Engineer: A lysine on an exposed strand marks this site on a Fischerella response regulator receiver sensor histidine kinase. The target sequence is: MSQESVSATKGNILIVDDQLDNLRVLSTILMDEGYQVCKALNGQMGLIACQTLAPDLILLDINMPDINGYEVCQRLKANWQTCSIPIIFLSVLDDVSDKVKGIKMDGADYITKPFQLEEVVVRVQNQYK

The starting nanobody is: QVQLVESGGGLVQAGGSLRLSCAVSGRTVSDVDIGWFRQAPGKEREFVATIFGFSGTPLYADSVKGRFTISRDTAKNMVFLQMNSLKIEDTALYYCAVNTRRGWGSAGIAEDYDYWGQGTQVTVSS

A model of the two together, with the target as the first chain:
């Protein structure tokens, strides 16, 4: 809990990750900073939630068993309803090479696992600047 | 205390329709997220649909999208699940659940729902 008062919301963030612990950690960090957060446990639900809720920002795990994060990103970019929503990828250390079809050229950003509070906050804030 | 009472389950032939109801007490349906989950014998509990509290926006599992409609009646403090074009694989015990926690919501994560009804059985026959 912050010592300072925060506004009702700084933005609407969708987090997509197949690990419940990751969703809990990230949602706690971001809600404490004043964001509203929706969580999705797999790529398919992430696609559905994004199209339905129209978040301001998506934090997107790369290694998910149903649909990997790069493929989720490609589907979002191909859909006129979601193509403008910025995406930050969630990745393990040193596994951020662009292995899928130039997704990095869309201005995508990365947050490294395990999550560091200051990295998460700064990277997310930069998307709203 | 939040209480949830489901009704409307039963036996129906494939291709038929049922409407499930969830009567909510202890909280206003527009202040919480309310969802439907289902569990078939020998399977894990599966997300079906949710309606987010302050926005009234519905969210559906892919397996039911286009066939099921979630809605709410704030005056009666009830949530409904209209199930059309029912399939044998829709056979399950259907639970109404409430997420009272703060935040924007949860896309079908059962652990985020803190109050659950007793369930109502839906059986689809060939």
């Amino acid at each position: 809990m912050s010592q300072e008062s925060v506004s009702a919301t700084k933005g609407n963030i969708l987090i997509v990750d197949d690990q419940l612990d990751n969703l809990r950690v990230l949602s706690t960090i971001l809600m404490d900073e004043g964001y509203q957060v929706c969580k999705a446990l797999n790529g398919q639900m992430g696609l559905i939630a994004c199209q339905t809720l129209a978040p301001d920002l998506i934090l997107l795990d790369i290694n998910m068993p149903d649909i990997n994060g790069y493929e989720v990103c490609q589907r979002l970019k191909a859909n006129w309803q979601t193509c403008s929503i910025p995406i930050i990828f969630l990745s393990v250390l040193d596994d951020v090479s662009d292995k899928v079809k130039g997704i990095k050229m869309d201005g995508a950003d990365y947050i490294t696992k395990p999550f560091q509070l200051e990295e998460v906050v700064v990277r997310v804030q930069n998307q709203y600047k | 205390q939040v209480q949830l009472v489901e009704s409307g389950g039963g036996l129906v032939q494939a291709g038929g329709s049922l409407r499930l109801s969830c009567a909510v007490s202890g909280r206003t349906v527009s202040d919480v997220d309310i969802g439907w989950f289902r569990q078939a014998p020998g399977k894990e509990r599966e997300f079906v649909a949710t309606i987010f509290g302050f926005s009234g926006t519905p969210l559906y599992a892919d397996s039911v999208k286009g066939r099921f409609t979630i809605s709410r009646d704030t005056a009666k403090n009830m949530v409904f699940l209209q199930m059309n074009s029912l399939k044998i694989e829709d056979t399950a015990l259907y639970y109404c659940a409430v997420n009272t926690r703060r935040g924007w919501g949860s896309a079908g994560i059962a652990e985020d729902y803190d109050y659950w009804g007793q369930g109502t059985q839906v059986t689809v026959s060939s």

Analyst: Numbered sequentially along each chain, that lysine is target K39. The binder's CDR3 pairs backbones with its strand, while CDR2 and the framework meet the helix spanning target Q44 to L53. All structures and binding effects here are computed estimates awaiting experimental confirmation. Each candidate is compared with the reference, the best design so far.

Engineer: Is G105L+S106Y in the binder's CDR3 bad news for binding?

Analyst: Yes, predicted binding suffers badly. G105 originally hydrogen-bonds to target V37's backbone, and S106 grazes C38 and K39. The candidate has no reliable pose. Added bulk may crowd the strand, but neither replacement can be singled out.

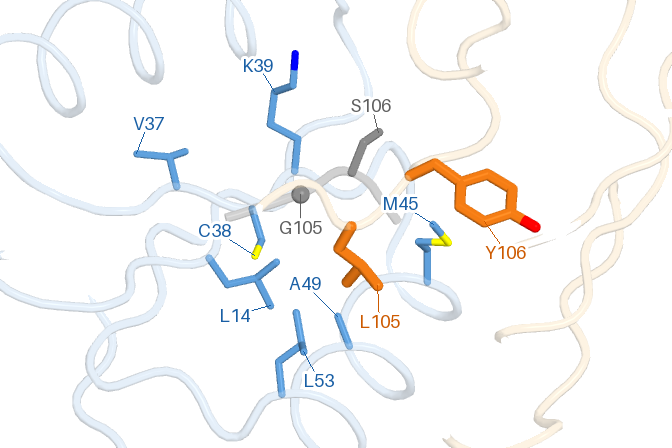
G105L+S106Y near target V37, C38 and K39, with old side chains gray, new ones orange and target residues blue. Here and below, any dashes link polar atoms that lie close in one sampled model; the text goes by what most predictions agree on, which may be fewer bonds.

Engineer: In the model, does G105A+I109V tighten or loosen the complex?

Analyst: It loosens it greatly. In the reference, G105 pairs with target V37 and I109 rests against K39, A40 and L41. With both CDR3 residues changed, no convincing pose emerges, so the cause is unclear.

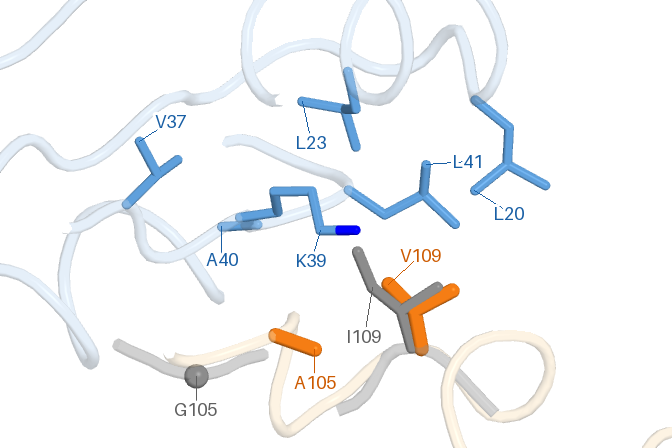
G105A+I109V laid onto the earlier pose, near target V37, K39, A40 and L41.

Engineer: True or false: R102K+G103D binds less tightly than the reference.

Analyst: False; it is predicted to bind more tightly and becomes the reference. Binder position 102 gives up a salt bridge with target D32, while D103 gains one with K39 and leans on M31. That new charge pair plausibly outweighs the loss, though the replacements arrive together.

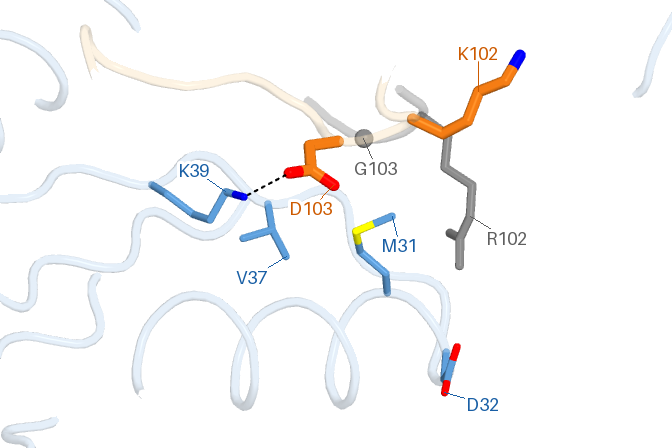
R102K+G103D beside target M31, D32 and K39.

Engineer: What's G105S+I109L likely to do to binding?

Analyst: Likely diminish it sharply. S105 keeps the backbone bonds to target V37 and K39 and adds contact with C38, while L109 trades A40 for L20. Despite some gains elsewhere, binder D103 loses its salt bridge with K39, which may contribute.

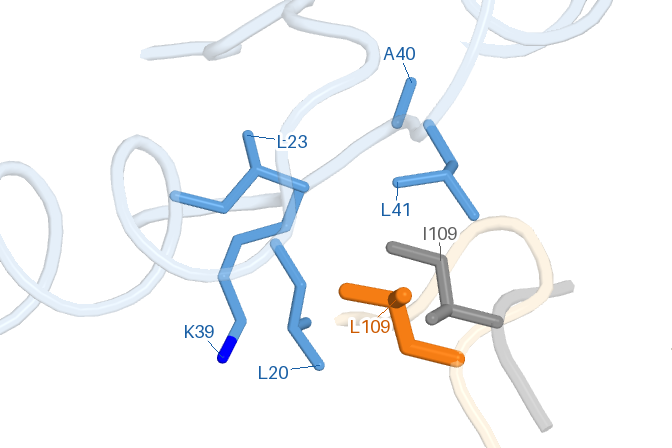
I109L among target L20, K39, A40 and L41.

Engineer: Is L59P+D112S likely to gain or lose affinity?

Analyst: Likely to lose a great deal, with no dependable pose. In the reference, CDR2's L59 covers target M45, I48 and T52, and CDR3's D112 forms a salt bridge with K39. Proline constrains the backbone and serine removes the charge; either could be responsible.

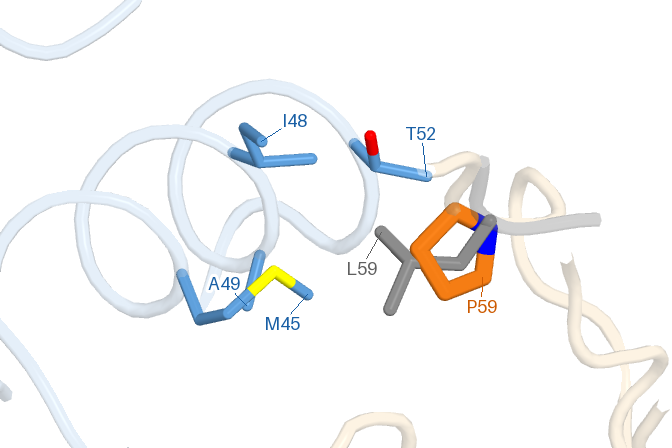
L59P laid onto the earlier pose, near target M45, I48 and T52.

Engineer: Is D103N+A107E bad news for binding?

Analyst: Yes, predicted binding suffers severely, and the model cannot settle on a pose. Asparagine removes the charge facing target K39. Glutamate may also fit poorly where the small A107 pairs with K39's backbone and sits against A40.

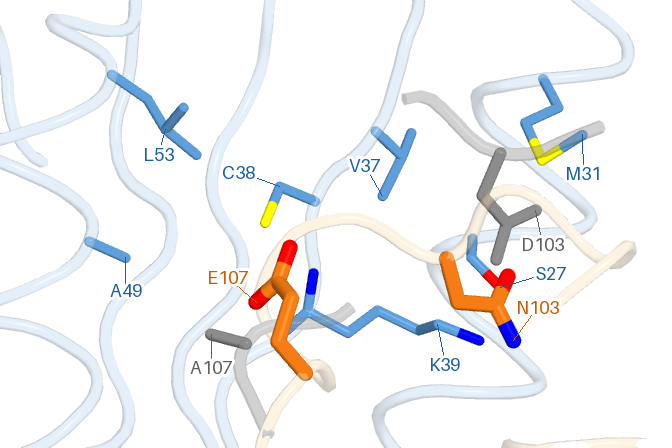
D103N+A107E laid onto the earlier pose, near target M31, C38 and K39.

Engineer: Does F52Y tighten or loosen the modelled complex?

Analyst: Neither; it is essentially unchanged, and the reference stays. Both rings at this CDR2 position lie against target L53, so the hydroxyl seems to add little.

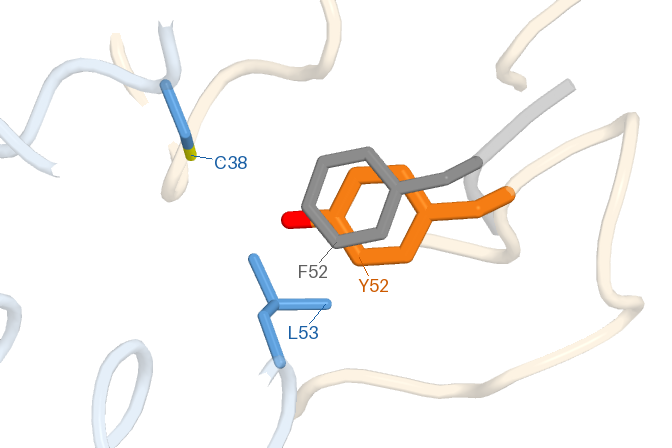
F52Y beside target C38 and L53.

Engineer: True or false: D103T binds less tightly than the reference.

Analyst: True, it is predicted to bind less tightly. Threonine keeps the contact with target M31 but loses the salt bridge with K39. This single replacement suggests that the negative charge matters.

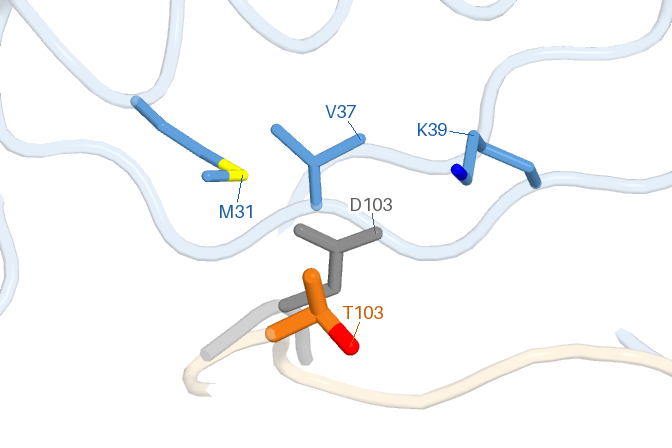
D103T near target M31, V37 and K39.

Engineer: What's W104G likely to do to binding?

Analyst: Likely enhance it greatly, making this the reference. The CDR3 tryptophan touches target N12, I13, Q36, V37, C38, L53 and P55, whereas glycine only brushes the surface. However, binder D103 leaves M31 and gains a salt bridge with R24 and a backbone hydrogen bond to S27, and binder R101 reaches R24. Removing the ring may let the loop settle more favorably.

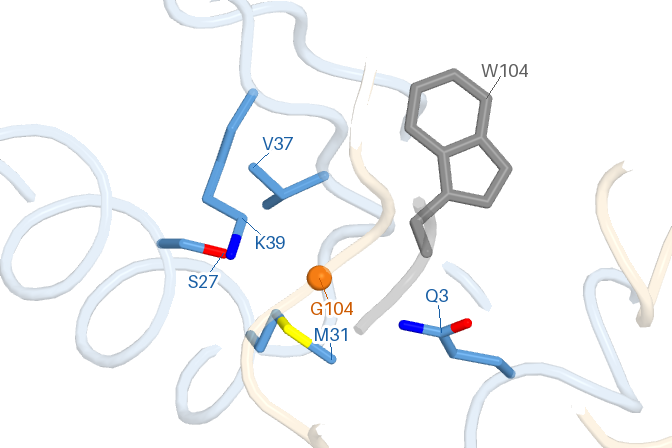
W104G with the old binder laid onto the new pose, near target S27, M31, V37 and K39.

Engineer: Is L59M likely to gain or lose affinity?

Analyst: Likely neither, so the reference stays. Methionine keeps leucine's contacts with target I48 and T52 and adds A49. This helix face appears to accept either hydrophobic side chain.

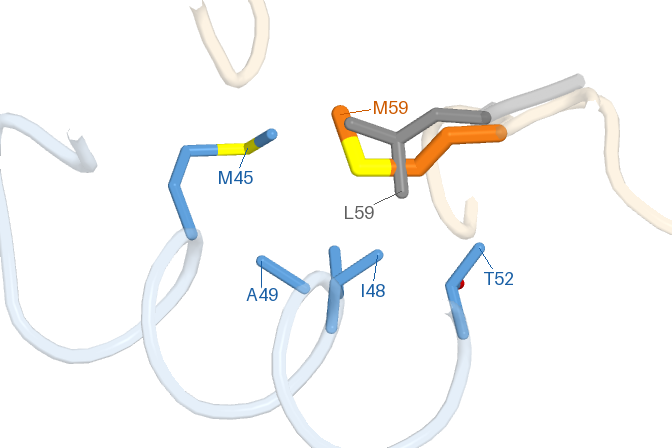
L59M against target I48, A49 and T52.

Engineer: Is D112Q bad news for binding?

Analyst: Yes, predicted binding suffers heavily, leaving no trustworthy pose. Binder D112 forms salt bridges with both target R24 and K39 in the reference. Glutamine is longer and uncharged, so it probably cannot hold that positive pair.

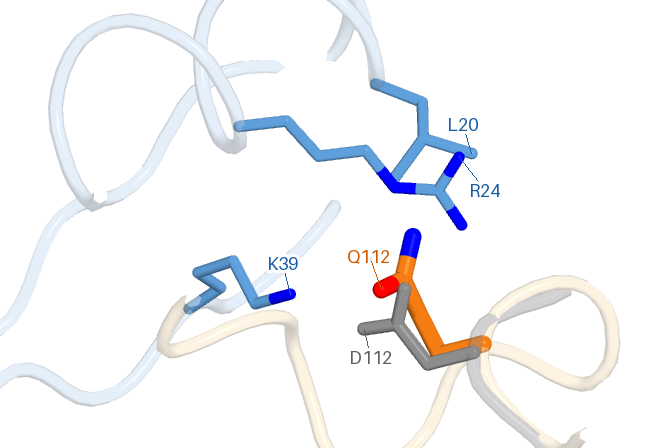
D112Q laid onto the earlier pose, near target R24 and K39.

Engineer: In the model, does D103G+G104W tighten or loosen the complex?

Analyst: It loosens it substantially. Tryptophan regains its broad contacts and backbone bond with target V37, but position 103 loses its salt bridges with R24 and K39 and its hydrogen bonds to S27 and K39. This fits the earlier results: the acidic side chain seems worth more here than the large ring.

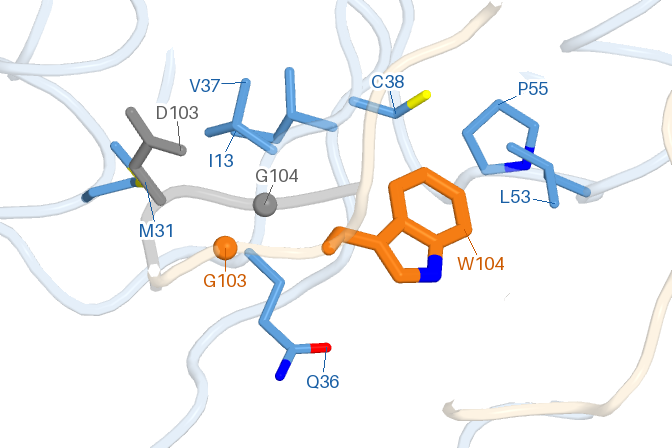
D103G+G104W with the old binder laid onto the new pose, near target I13, M31, V37 and L53.

Engineer: True or false: F54Y binds less tightly than the reference.

Analyst: False; predicted binding is roughly equal, and the reference stays. The CDR2 ring switches from target Q3 to Q36, apparently exchanging comparable contacts.

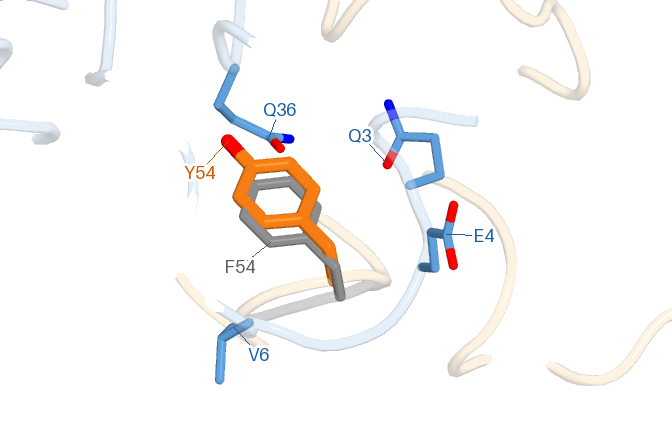
F54Y near target Q3, V6 and Q36.

Engineer: What's S30G+F52L likely to do to binding?

Analyst: Likely nothing, so neither is kept. CDR1 position 30 has no stable target contact either way. L52 loses the ring's contact with target C38 but keeps L53, suggesting that an aromatic is optional there.

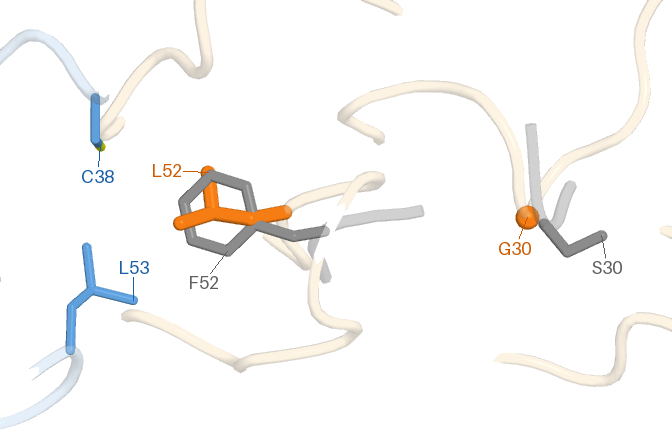
S30G+F52L, with target C38 and L53 shown.

Engineer: Is L59M+G105L likely to gain or lose affinity?

Analyst: Likely to gain, and it becomes the reference. M59 extends from target I48 and T52 to A49 and L53. L105 keeps the backbone bonds to V37 and K39 and adds contact with C38, although binder D103 loses its salt bridge with R24. Since L59M alone is neutral, the gain probably comes from G105L or the combination. The earlier unfavorable candidate with L105 also carries Y106 and W104, so its neighbors may matter.

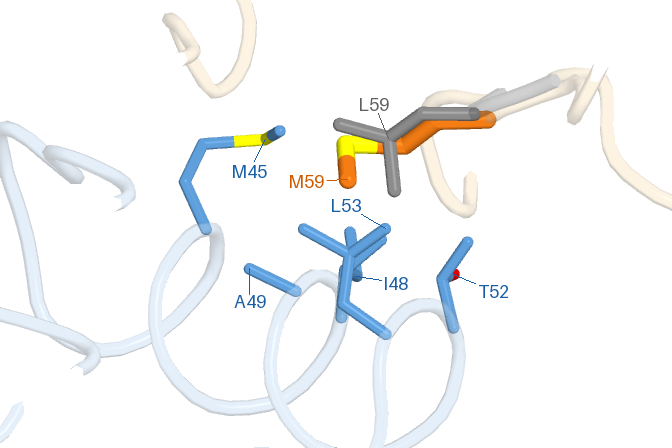
L59M against target I48, A49, T52 and L53.

Engineer: Is D103W bad news for binding?

Analyst: Yes, predicted binding suffers drastically, with no credible pose. In the reference, D103 hydrogen-bonds to target S27 and K39 and forms a salt bridge with K39. Tryptophan removes the charge and probably crowds this polar spot.

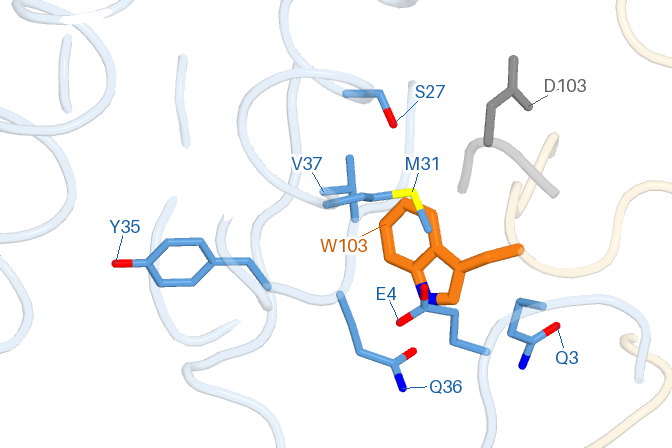
D103W laid onto the earlier pose, near target S27, M31 and V37.

Engineer: Which design comes out best overall?

Analyst: The one carrying L59M+R102K+G103D+W104G+G105L, predicted to bind far better than the start: QVQLVESGGGLVQAGGSLRLSCAVSGRTVSDVDIGWFRQAPGKEREFVATIFGFSGTPMYADSVKGRFTISRDTAKNMVFLQMNSLKIEDTALYYCAVNTRKDGLSAGIAEDYDYWGQGTQVTVSS

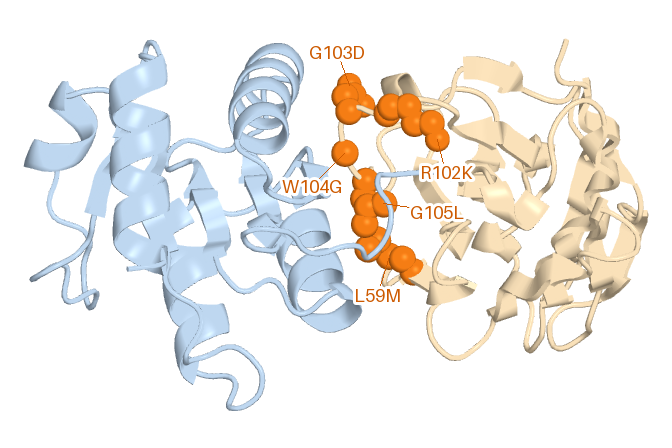
The whole final complex, with the target pale blue, the binder pale orange and side chains that differ from the start as orange spheres.

Engineer: What does this target want from a binder?

Analyst: The predictions favor a CDR3 that pairs backbones with target V37 and K39 through binder positions 105 and 107, flanked by aspartates: D103 for K39, and D112 for R24 and K39. They prefer glycine to tryptophan at 104 and, in that setting, leucine at 105 against C38. Binder A107 and I109 cover target A40 and L41, though neither is varied alone.

On the target's helix, the model accepts leucine or methionine at binder 59, and phenylalanine, tyrosine or leucine at 52 against L53. Framework F47 and D62 meet target M45 and Q44, but their alternatives are untested. Above all, the predictions favor keeping both aspartates and avoiding tryptophan at 103 or 104, however much surface it might cover.